A leucine set among the prolines of a surface loop marked the binding site on this target, a bacterial CheW-like domain protein. All structures and binding effects described here were computed, and none was measured.

Target sequence: MNNAKPNIVADTFKILILNIGNHYFGAPIESIQDVIQRNPTTPVPLTPPNIIGLLNLRGHIVTEIDVAYTLGIHNRDWLAGNNGYSIVINRGGEMYSLVFEGIGDVVDVMDSSIEKLPDTINRKWFSISRGVCRMGDKLVVLLDFNLMIDHLTPEPANMV

Starting minibinder, 93 residues: KKYYLVFEIYDDDDDDFDFDFDFDDFDDFDDDDDEDIFADEFNYNNGIRVIFRYAGDDEENVKRLARKLIRLILFSISNSSGRRKIRARIIRR

Predicted starting complex, target first:
């Protein structure tokens, strides 16, 4: 029998720590389907510049996203030679690989410790983040991967 | 079986853009290809054709891929001046 307080379990959740250079990010582990090293991708002409390309991952067509480009981070030299990690997610039945330079630990975060993004953070991050949290001397930006994907491919039904 | 996605991007004010592309010319397209996915682009005076090959037999995956690519390409070209349209075809070989 569930004896837990209503919604008190949502007071903490687990995030995977990710980084690009000295920028630290986090995402809830339940939003991540897999974490793998990068695989070679096939570029597709005429797609937006933050689309690295496509790959076939065990029979699934996966769209690989240049997260650094999407966030306006200029440190992207590590992308050469298929370096970095693929954070695989499923959005609406479509598979995406969000590429980060490094991965860290899974840590617990309290909802109450989430703060608003400071004004010194890149403004592009405001629409795709859920806030920030402090972990030691690091400021970790909590990303919403679904919002990030939605901003890459706006729904064309809203055309005038 | 192999599926080909053909995307044709053309100017809105060019009603006579000729889409009579003969796909049989792609029979030798990567005959010895080990790649699961291939993409290439062909430029014309009044348009662009992008051919995308998917080596698989799951038609539902091809349809999802086509919708994904249409959205991505439309977003990329929506910042261009003028009005461009996209047409997509799925060809099974």
């Amino acid at each position: 029998m569930n004896n837990a307080k209503p919604n008190i379990v949502a007071d903490t959740f687990k995030i995977l720590i990710l980084n690009i250079g000295n920028h630290y990010f986090g995402a809830p582990i339940e939003s991540i389907q897999d974490v793998i090293q990068r695989n070679p991708t096939t570029p597709v002409p005429l797609t937006p510049p933050n689309i690295i390309g496509l790959l076939n991952l065990r029979g699934h067509i996966v769209t690989e996203i240049d997260v650094a480009y999407t966030l306006g981070i200029h440190n992207r030299d590590w992308l050469a030679g298929n370096n970095g990690y693929s954070i695989v997610i499923n959005r609406g039945g479509e598979m995406y690989s969000l590429v980060f330079e490094g991965i860290g630990d899974v840590v617990d975060v309290m909802d109450s410790s989430i703060e608003k993004l400071p004004d010194t953070i890149n403004r592009k991050w405001f629409s795709i983040s859920r806030g920030v949290c402090r972990m030691g001397d690091k400021l970790v930006v909590l990303l919403d991967f679904n919002l990030m994907i939605d901003h890459l491919t706006p729904e064309p039904a809203n055309m005038v | 079986k192999k599926y080909y996605l053909v995307f044709e991007i053309y100017d809105d004010d060019d009603d006579d853009f000729d889409f009579d592309f003969d796909f049989d010319d792609f029979d030798d397209f990567d005959d010895d290809d080990d790649e699961d996915i291939f993409a290439d682009e062909f430029n014309y005076n009044n348009g662009i054709r992008v051919i995308f090959r998917y080596a698989g037999d799951d038609e539902e995956n091809v349809k999802r891929l086509a919708r994904k690519l249409i959205r991505l390409i439309l977003f990329s070209i929506s910042n261009s001046s003028g009005r461009r349209k996209i047409r997509a075809r799925i060809i099974r070989r």

That leucine, target L46, lay against binder I9, I48, V50 and I73. The binder's second and third strands also covered target L54 and I61, while its second helix reached target P48, T63 and E94. Each variant was compared with the parent, the best design at that point, and replacement positions always refer to the binder.

## Variant 1: position 68

Replacing K with Q at position 68 made no appreciable difference in silico, and the parent was kept. Glutamine preserved the hydrogen bond to target T63 and the packing against E94, but gave up lysine's contacts with target Y96 and the M95 backbone. A positive charge appeared dispensable here.

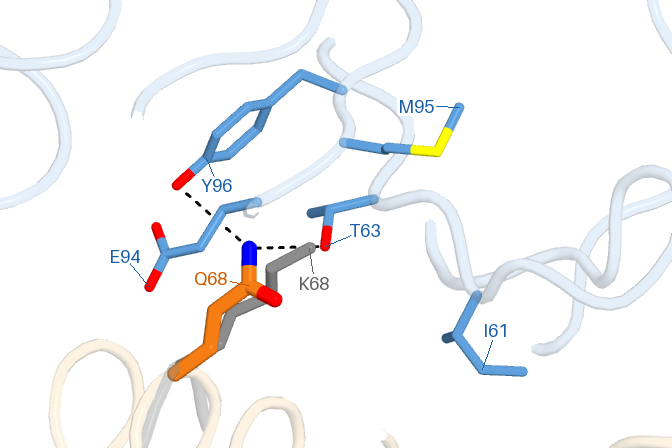
K to Q at position 68, with the old side chain in gray, the new one in orange, and target residues including T63, E94 and Y96 in blue. Each close-up shows one of several predicted models, with close polar atoms joined by dashes; the text counts only contacts that most of the models share.

## Variant 2: position 72

L to K at position 72 underperformed the parent in silico. From the second helix, leucine had nestled against target P48, I51 and T153, whereas the lysine variant could not be placed reliably. Burying a charge in this largely nonpolar pocket was probably costly.

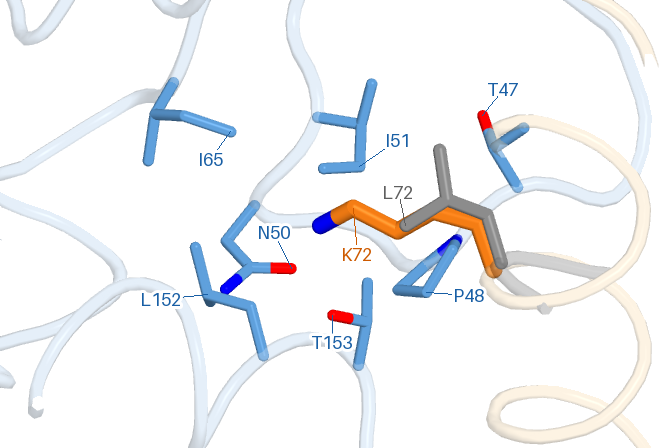
L to K at position 72, overlaid on the parent's pose near target P48, I51 and T153.

## Variant 3: position 80

With S to R at position 80, the design ran level with the parent in silico and was not adopted. This loop serine had no steady partner, and arginine only grazed target T47 and P49, apparently too lightly to matter.

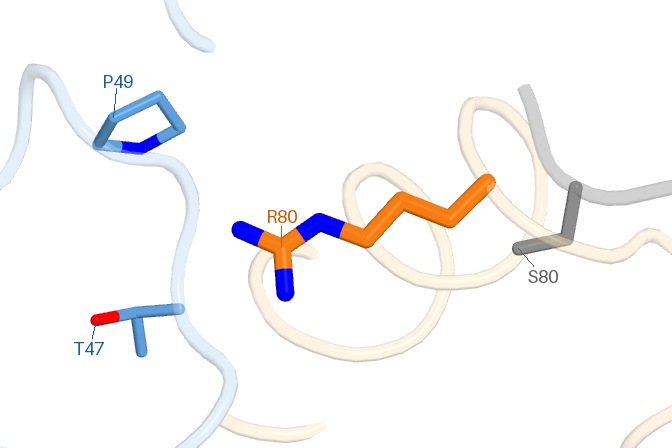
S to R at position 80, beside target T47 and P49.

## Variant 4: positions 40, 52 and 75

Together, D to S at position 40, F to H at position 52 and F to M at position 75 underperformed in silico. In the parent, D40 had skimmed target P45, F52 had rested on target L54, and F75 had met target P48 and P154. No dependable binding arrangement emerged. A polar histidine may have suited L54 poorly, but its effect was not isolated.

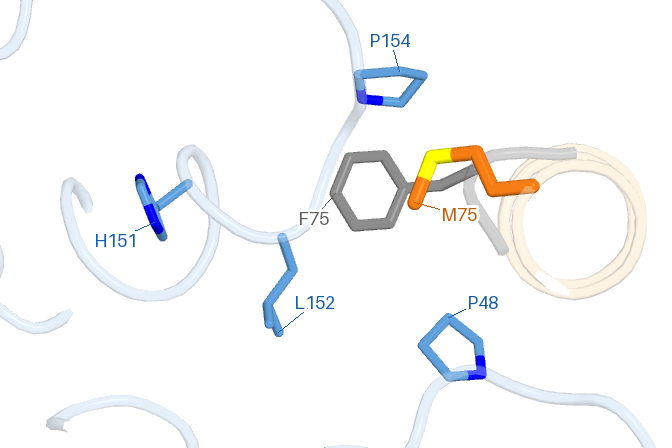
F to M at position 75, near target P48, L152 and P154.

## Variant 5: position 38

F to Y at position 38 roughly matched the parent in silico and was not carried forward. The faint contact from this strand position to target T42 disappeared, as did the packing of binder I48 against target L46, with no evident penalty.

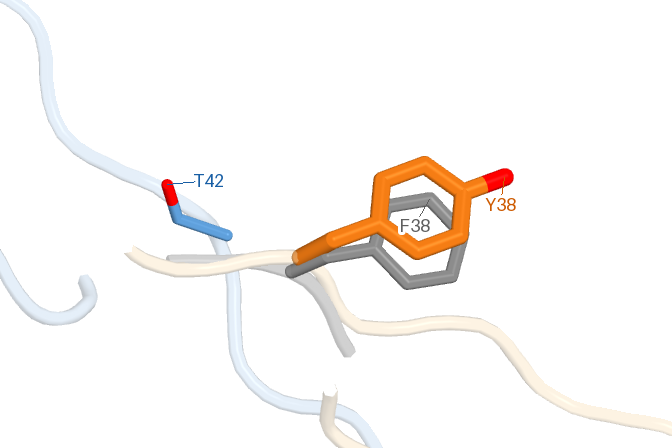
F to Y at position 38, beside target T42.

## Variant 6: positions 52, 73 and 75

A variant combining F to V at position 52, I to A at position 73 and F to Y at position 75 underperformed in silico. The original side chains had covered target L54, L46 and the P48/P154 pair, respectively, and the new complex was too uncertain to interpret. Shrinking two hydrophobic residues at once may have left gaps, although the tyrosine could also have contributed.

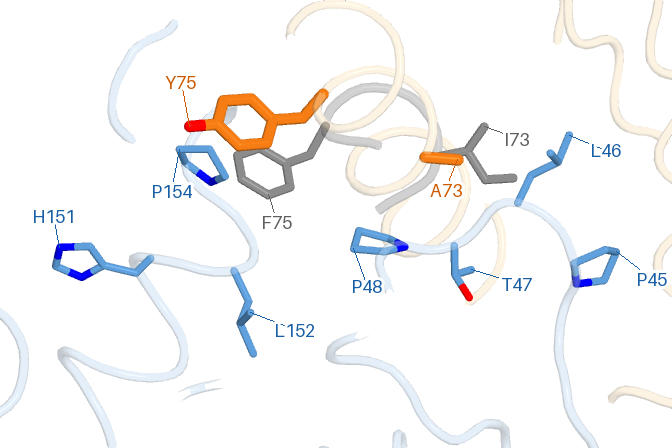
F to Y at position 75 and I to A at position 73, near target L46, P48 and P154.

## Variant 7: positions 71 and 72

Pairing R to Q at position 71 with L to T at position 72 gave a design that underperformed in silico. Binder R71 had formed a salt bridge with target E94 and leaned on P156, while binder L72 had occupied the pocket by target I51. The variant found no convincing fit. Losing the charge, putting a smaller polar residue in the pocket, or both could explain this.

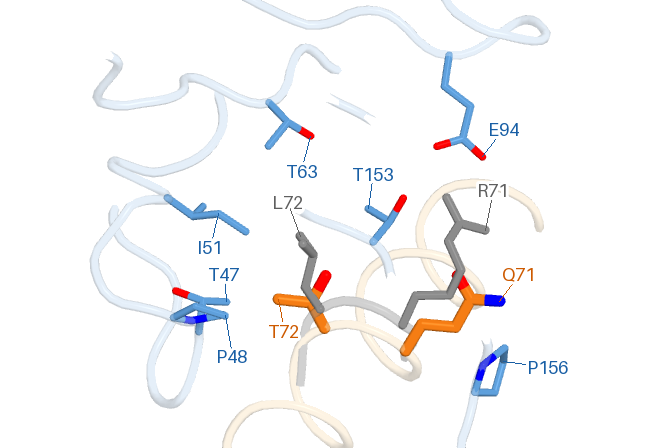
L to T at position 72 and R to Q at position 71, among target P48, I51, E94 and P156.

## Variant 8: positions 61, 72 and 75

N to E at position 61, L to F at position 72 and F to A at position 75 jointly outperformed the parent in silico, and all three were carried forward. Where asparagine had only brushed target G59, glutamate lay against target H60 and I61 and hydrogen-bonded to the I61 backbone. Phenylalanine at 72 kept leucine's partners and added target T47 and T63. Alanine at 75 retained only light contact around target P48.

The helix may have gained from a fuller pocket and a new polar anchor, with alanine making room for the nearby ring. No single replacement could be credited.

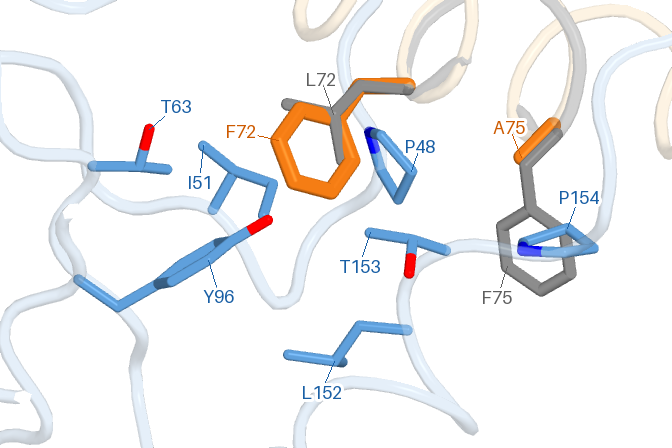
L to F at position 72 and F to A at position 75, among target P48, I51, T63, T153 and P154.

## Variant 9: positions 37, 50 and 87

The combination of I to S at position 37, V to A at position 50 and R to K at position 87 underperformed the new parent by a wide margin in silico. Binder I37 had spanned target T42, L54, L55, N56 and I61, and binder V50 had covered target P45 and L46. Binder R87 had no stable contact. The variant's placement was unresolved, most plausibly because the two smaller side chains stripped hydrophobic surface from the strands.

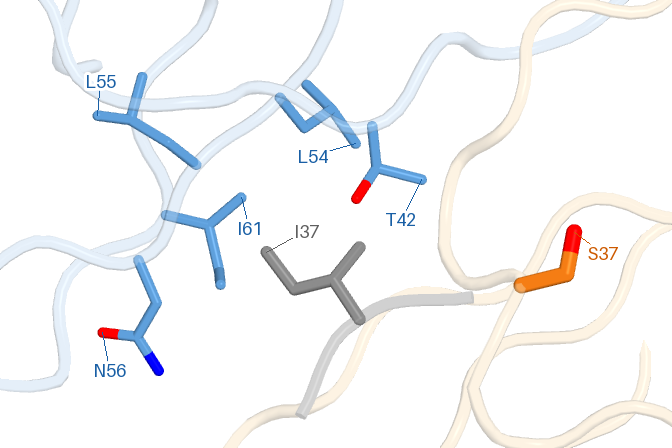
I to S at position 37, overlaid on the parent's pose near target T42, L54, N56 and I61.

## Variant 10: position 68

Tried on the current parent, K to Q at position 68 outperformed it in silico and was retained. Both side chains hydrogen-bonded to target T63 and touched E94, but glutamine also formed a hydrogen bond with target Y96, which lysine had only leaned against. Binder R64 gained a hydrogen bond to the backbone of target G93.

The same replacement had been neutral in the starting design. The intervening changes to the helix may have positioned the amide to reach both hydroxyl groups.

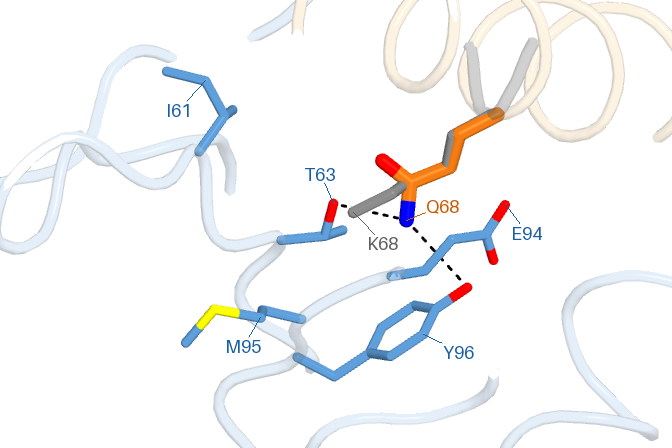
K to Q at position 68, near target T63, E94 and Y96.

## Variant 11: position 52

F to L at position 52 outperformed in silico, giving the next parent. Phenylalanine had pressed against target L54, whereas leucine made only glancing contact with target V44 and L54. Binder L69 also lost its packing against L54. These lighter contacts did not explain the gain.

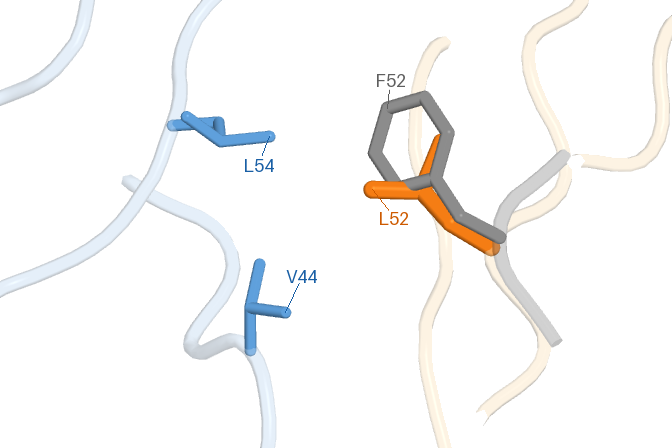
F to L at position 52, beside target V44 and L54.

## Variant 12: positions 39 and 68

With A to G at position 39 and Q to M at position 68, the design heavily underperformed in silico. Alanine had sat against target V44, and glutamine had bonded to target T63 and Y96. No trustworthy complex was predicted. Glycine may have loosened the second strand, and methionine lacked the amide for those hydrogen bonds, so either could have been responsible.

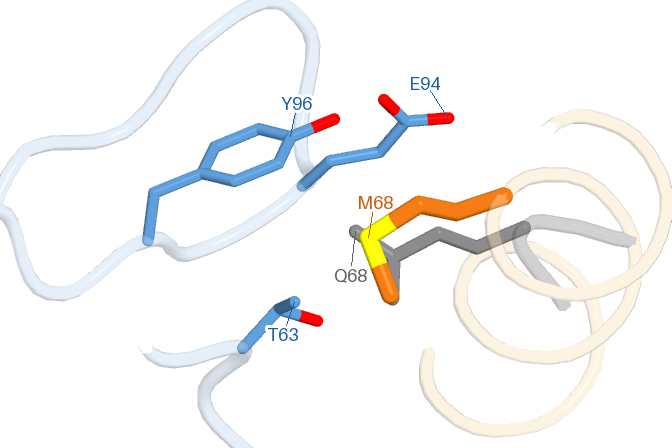
Q to M at position 68, near target T63, E94 and Y96.

## Variant 13: positions 65 and 71

L to Y at position 65 plus R to N at position 71 greatly underperformed in silico. Leucine had fitted against target L54 and I61, and arginine had paired with target E94. With the variant's binding geometry uncertain, crowding by tyrosine and loss of the salt bridge both remained plausible causes.

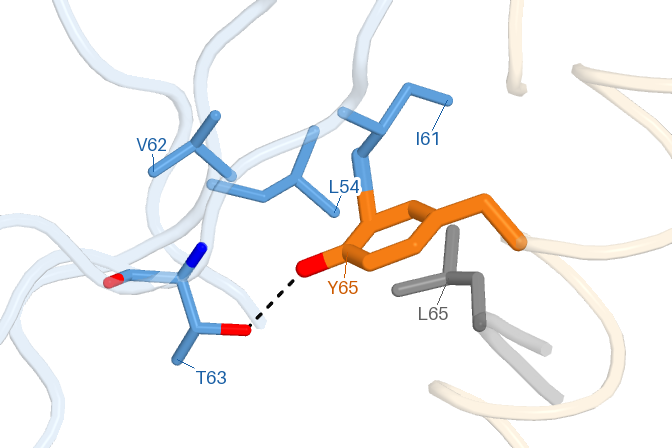
L to Y at position 65, near target L54, I61 and T63.

## Variant 14: positions 69 and 75

Introducing L to E at position 69 and A to V at position 75 made the design underperform sharply in silico. Both original residues had made only slight contact, L69 with target T47 and L54, and A75 with target P48 and L152 through P154. The variant had no well-defined placement. Glutamate may have brought a charge into nonpolar surroundings, or the branched valine may have strained the helix.

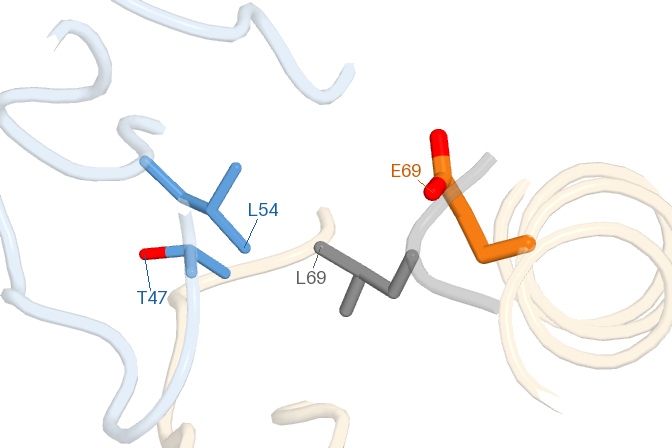
L to E at position 69, overlaid on the parent's pose near target T47 and L54.

## Variant 15: positions 37 and 48

I to Y at position 37, made alongside I to L at position 48, underperformed severely in silico. Binder I37 had contacted target T42, L54 and L55, with a backbone hydrogen bond to T42, and binder I48 had touched target L46. The new contacts could not be established. Tyrosine may have been too bulky, though the altered branching at 48 could not be excluded.

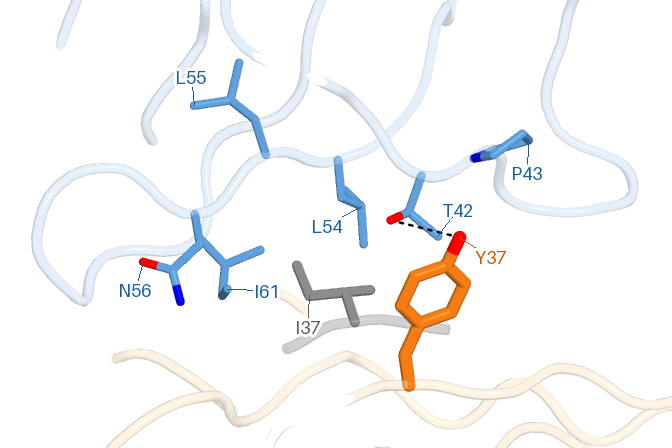
I to Y at position 37, near target T42, L54, L55 and N56.

## Variant 16: positions 21 and 54

The variant carrying F to D at position 21 and Y to I at position 54 outperformed the parent in silico, and both replacements were kept. Loop position 21 had no lasting target contact in either form, and isoleucine at 54 met target I61 as tyrosine had. Elsewhere, binder L52 settled against target L54 and binder Q68 against target Y96, while binder E61 traded packing on target I61 for a hydrogen bond to H60. A smaller residue at 54 may have let the surfaces seat more closely, but it was not tested alone.

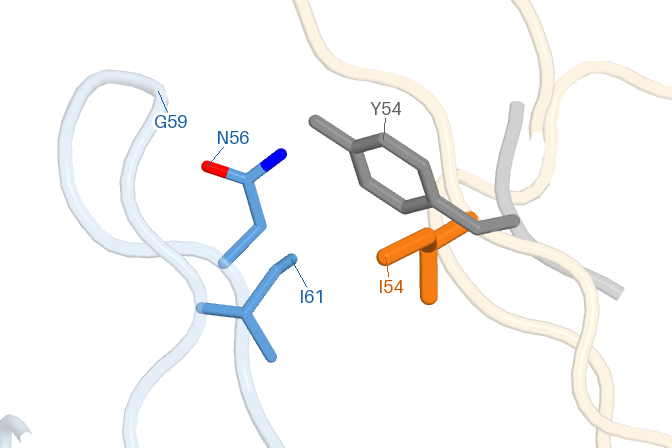
Y to I at position 54, near target N56, G59 and I61.

## The resulting design

Variant 16 was the best overall and far outperformed the starting design in silico, with a confidently predicted interface. It differed from the start in carrying D21, L52, I54, E61, Q68, F72 and A75.

Final sequence: KKYYLVFEIYDDDDDDFDFDDDFDDFDDFDDDDDEDIFADEFNYNNGIRVILRIAGDDEEEVKRLARQLIRFILASISNSSGRRKIRARIIRR

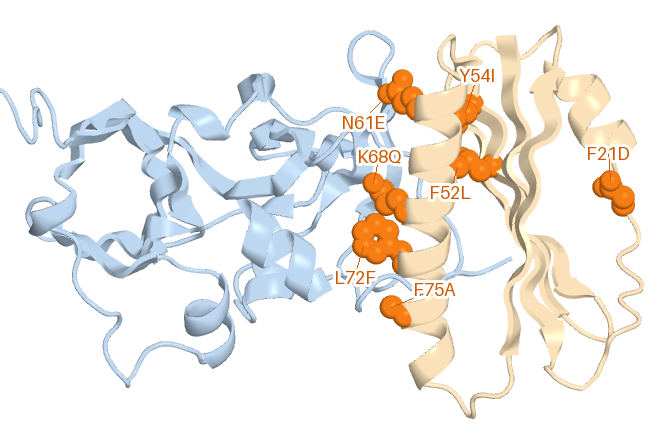
The final complex, with the target in pale blue, the binder in pale orange and the replaced side chains as orange spheres.

## What the predictions favored

The predictions favored an aliphatic binder face: I9, I48, V50 and I73 around target L46, and I37, L52, I54 and L65 over target L54 and I61. On the second helix, they favored a large hydrophobic residue at 72 for the pocket by target P48, I51 and T153, with phenylalanine there accompanied by alanine at 75. The preferred polar contacts joined binder E61 to target H60, binder R64 to the target G93 backbone, binder Q68 to target T63 and Y96, and binder R71 to target E94.

The clearest thing to avoid was lysine at 72. Evidence from combined replacements also argued, less directly, against serine or tyrosine at 37, tyrosine at 65, glutamate at 69, methionine at 68, removing arginine at 71, and trimming the nonpolar residues at 39, 50 or 73. The replacements tried at 38 and 80 left predicted binding essentially unchanged.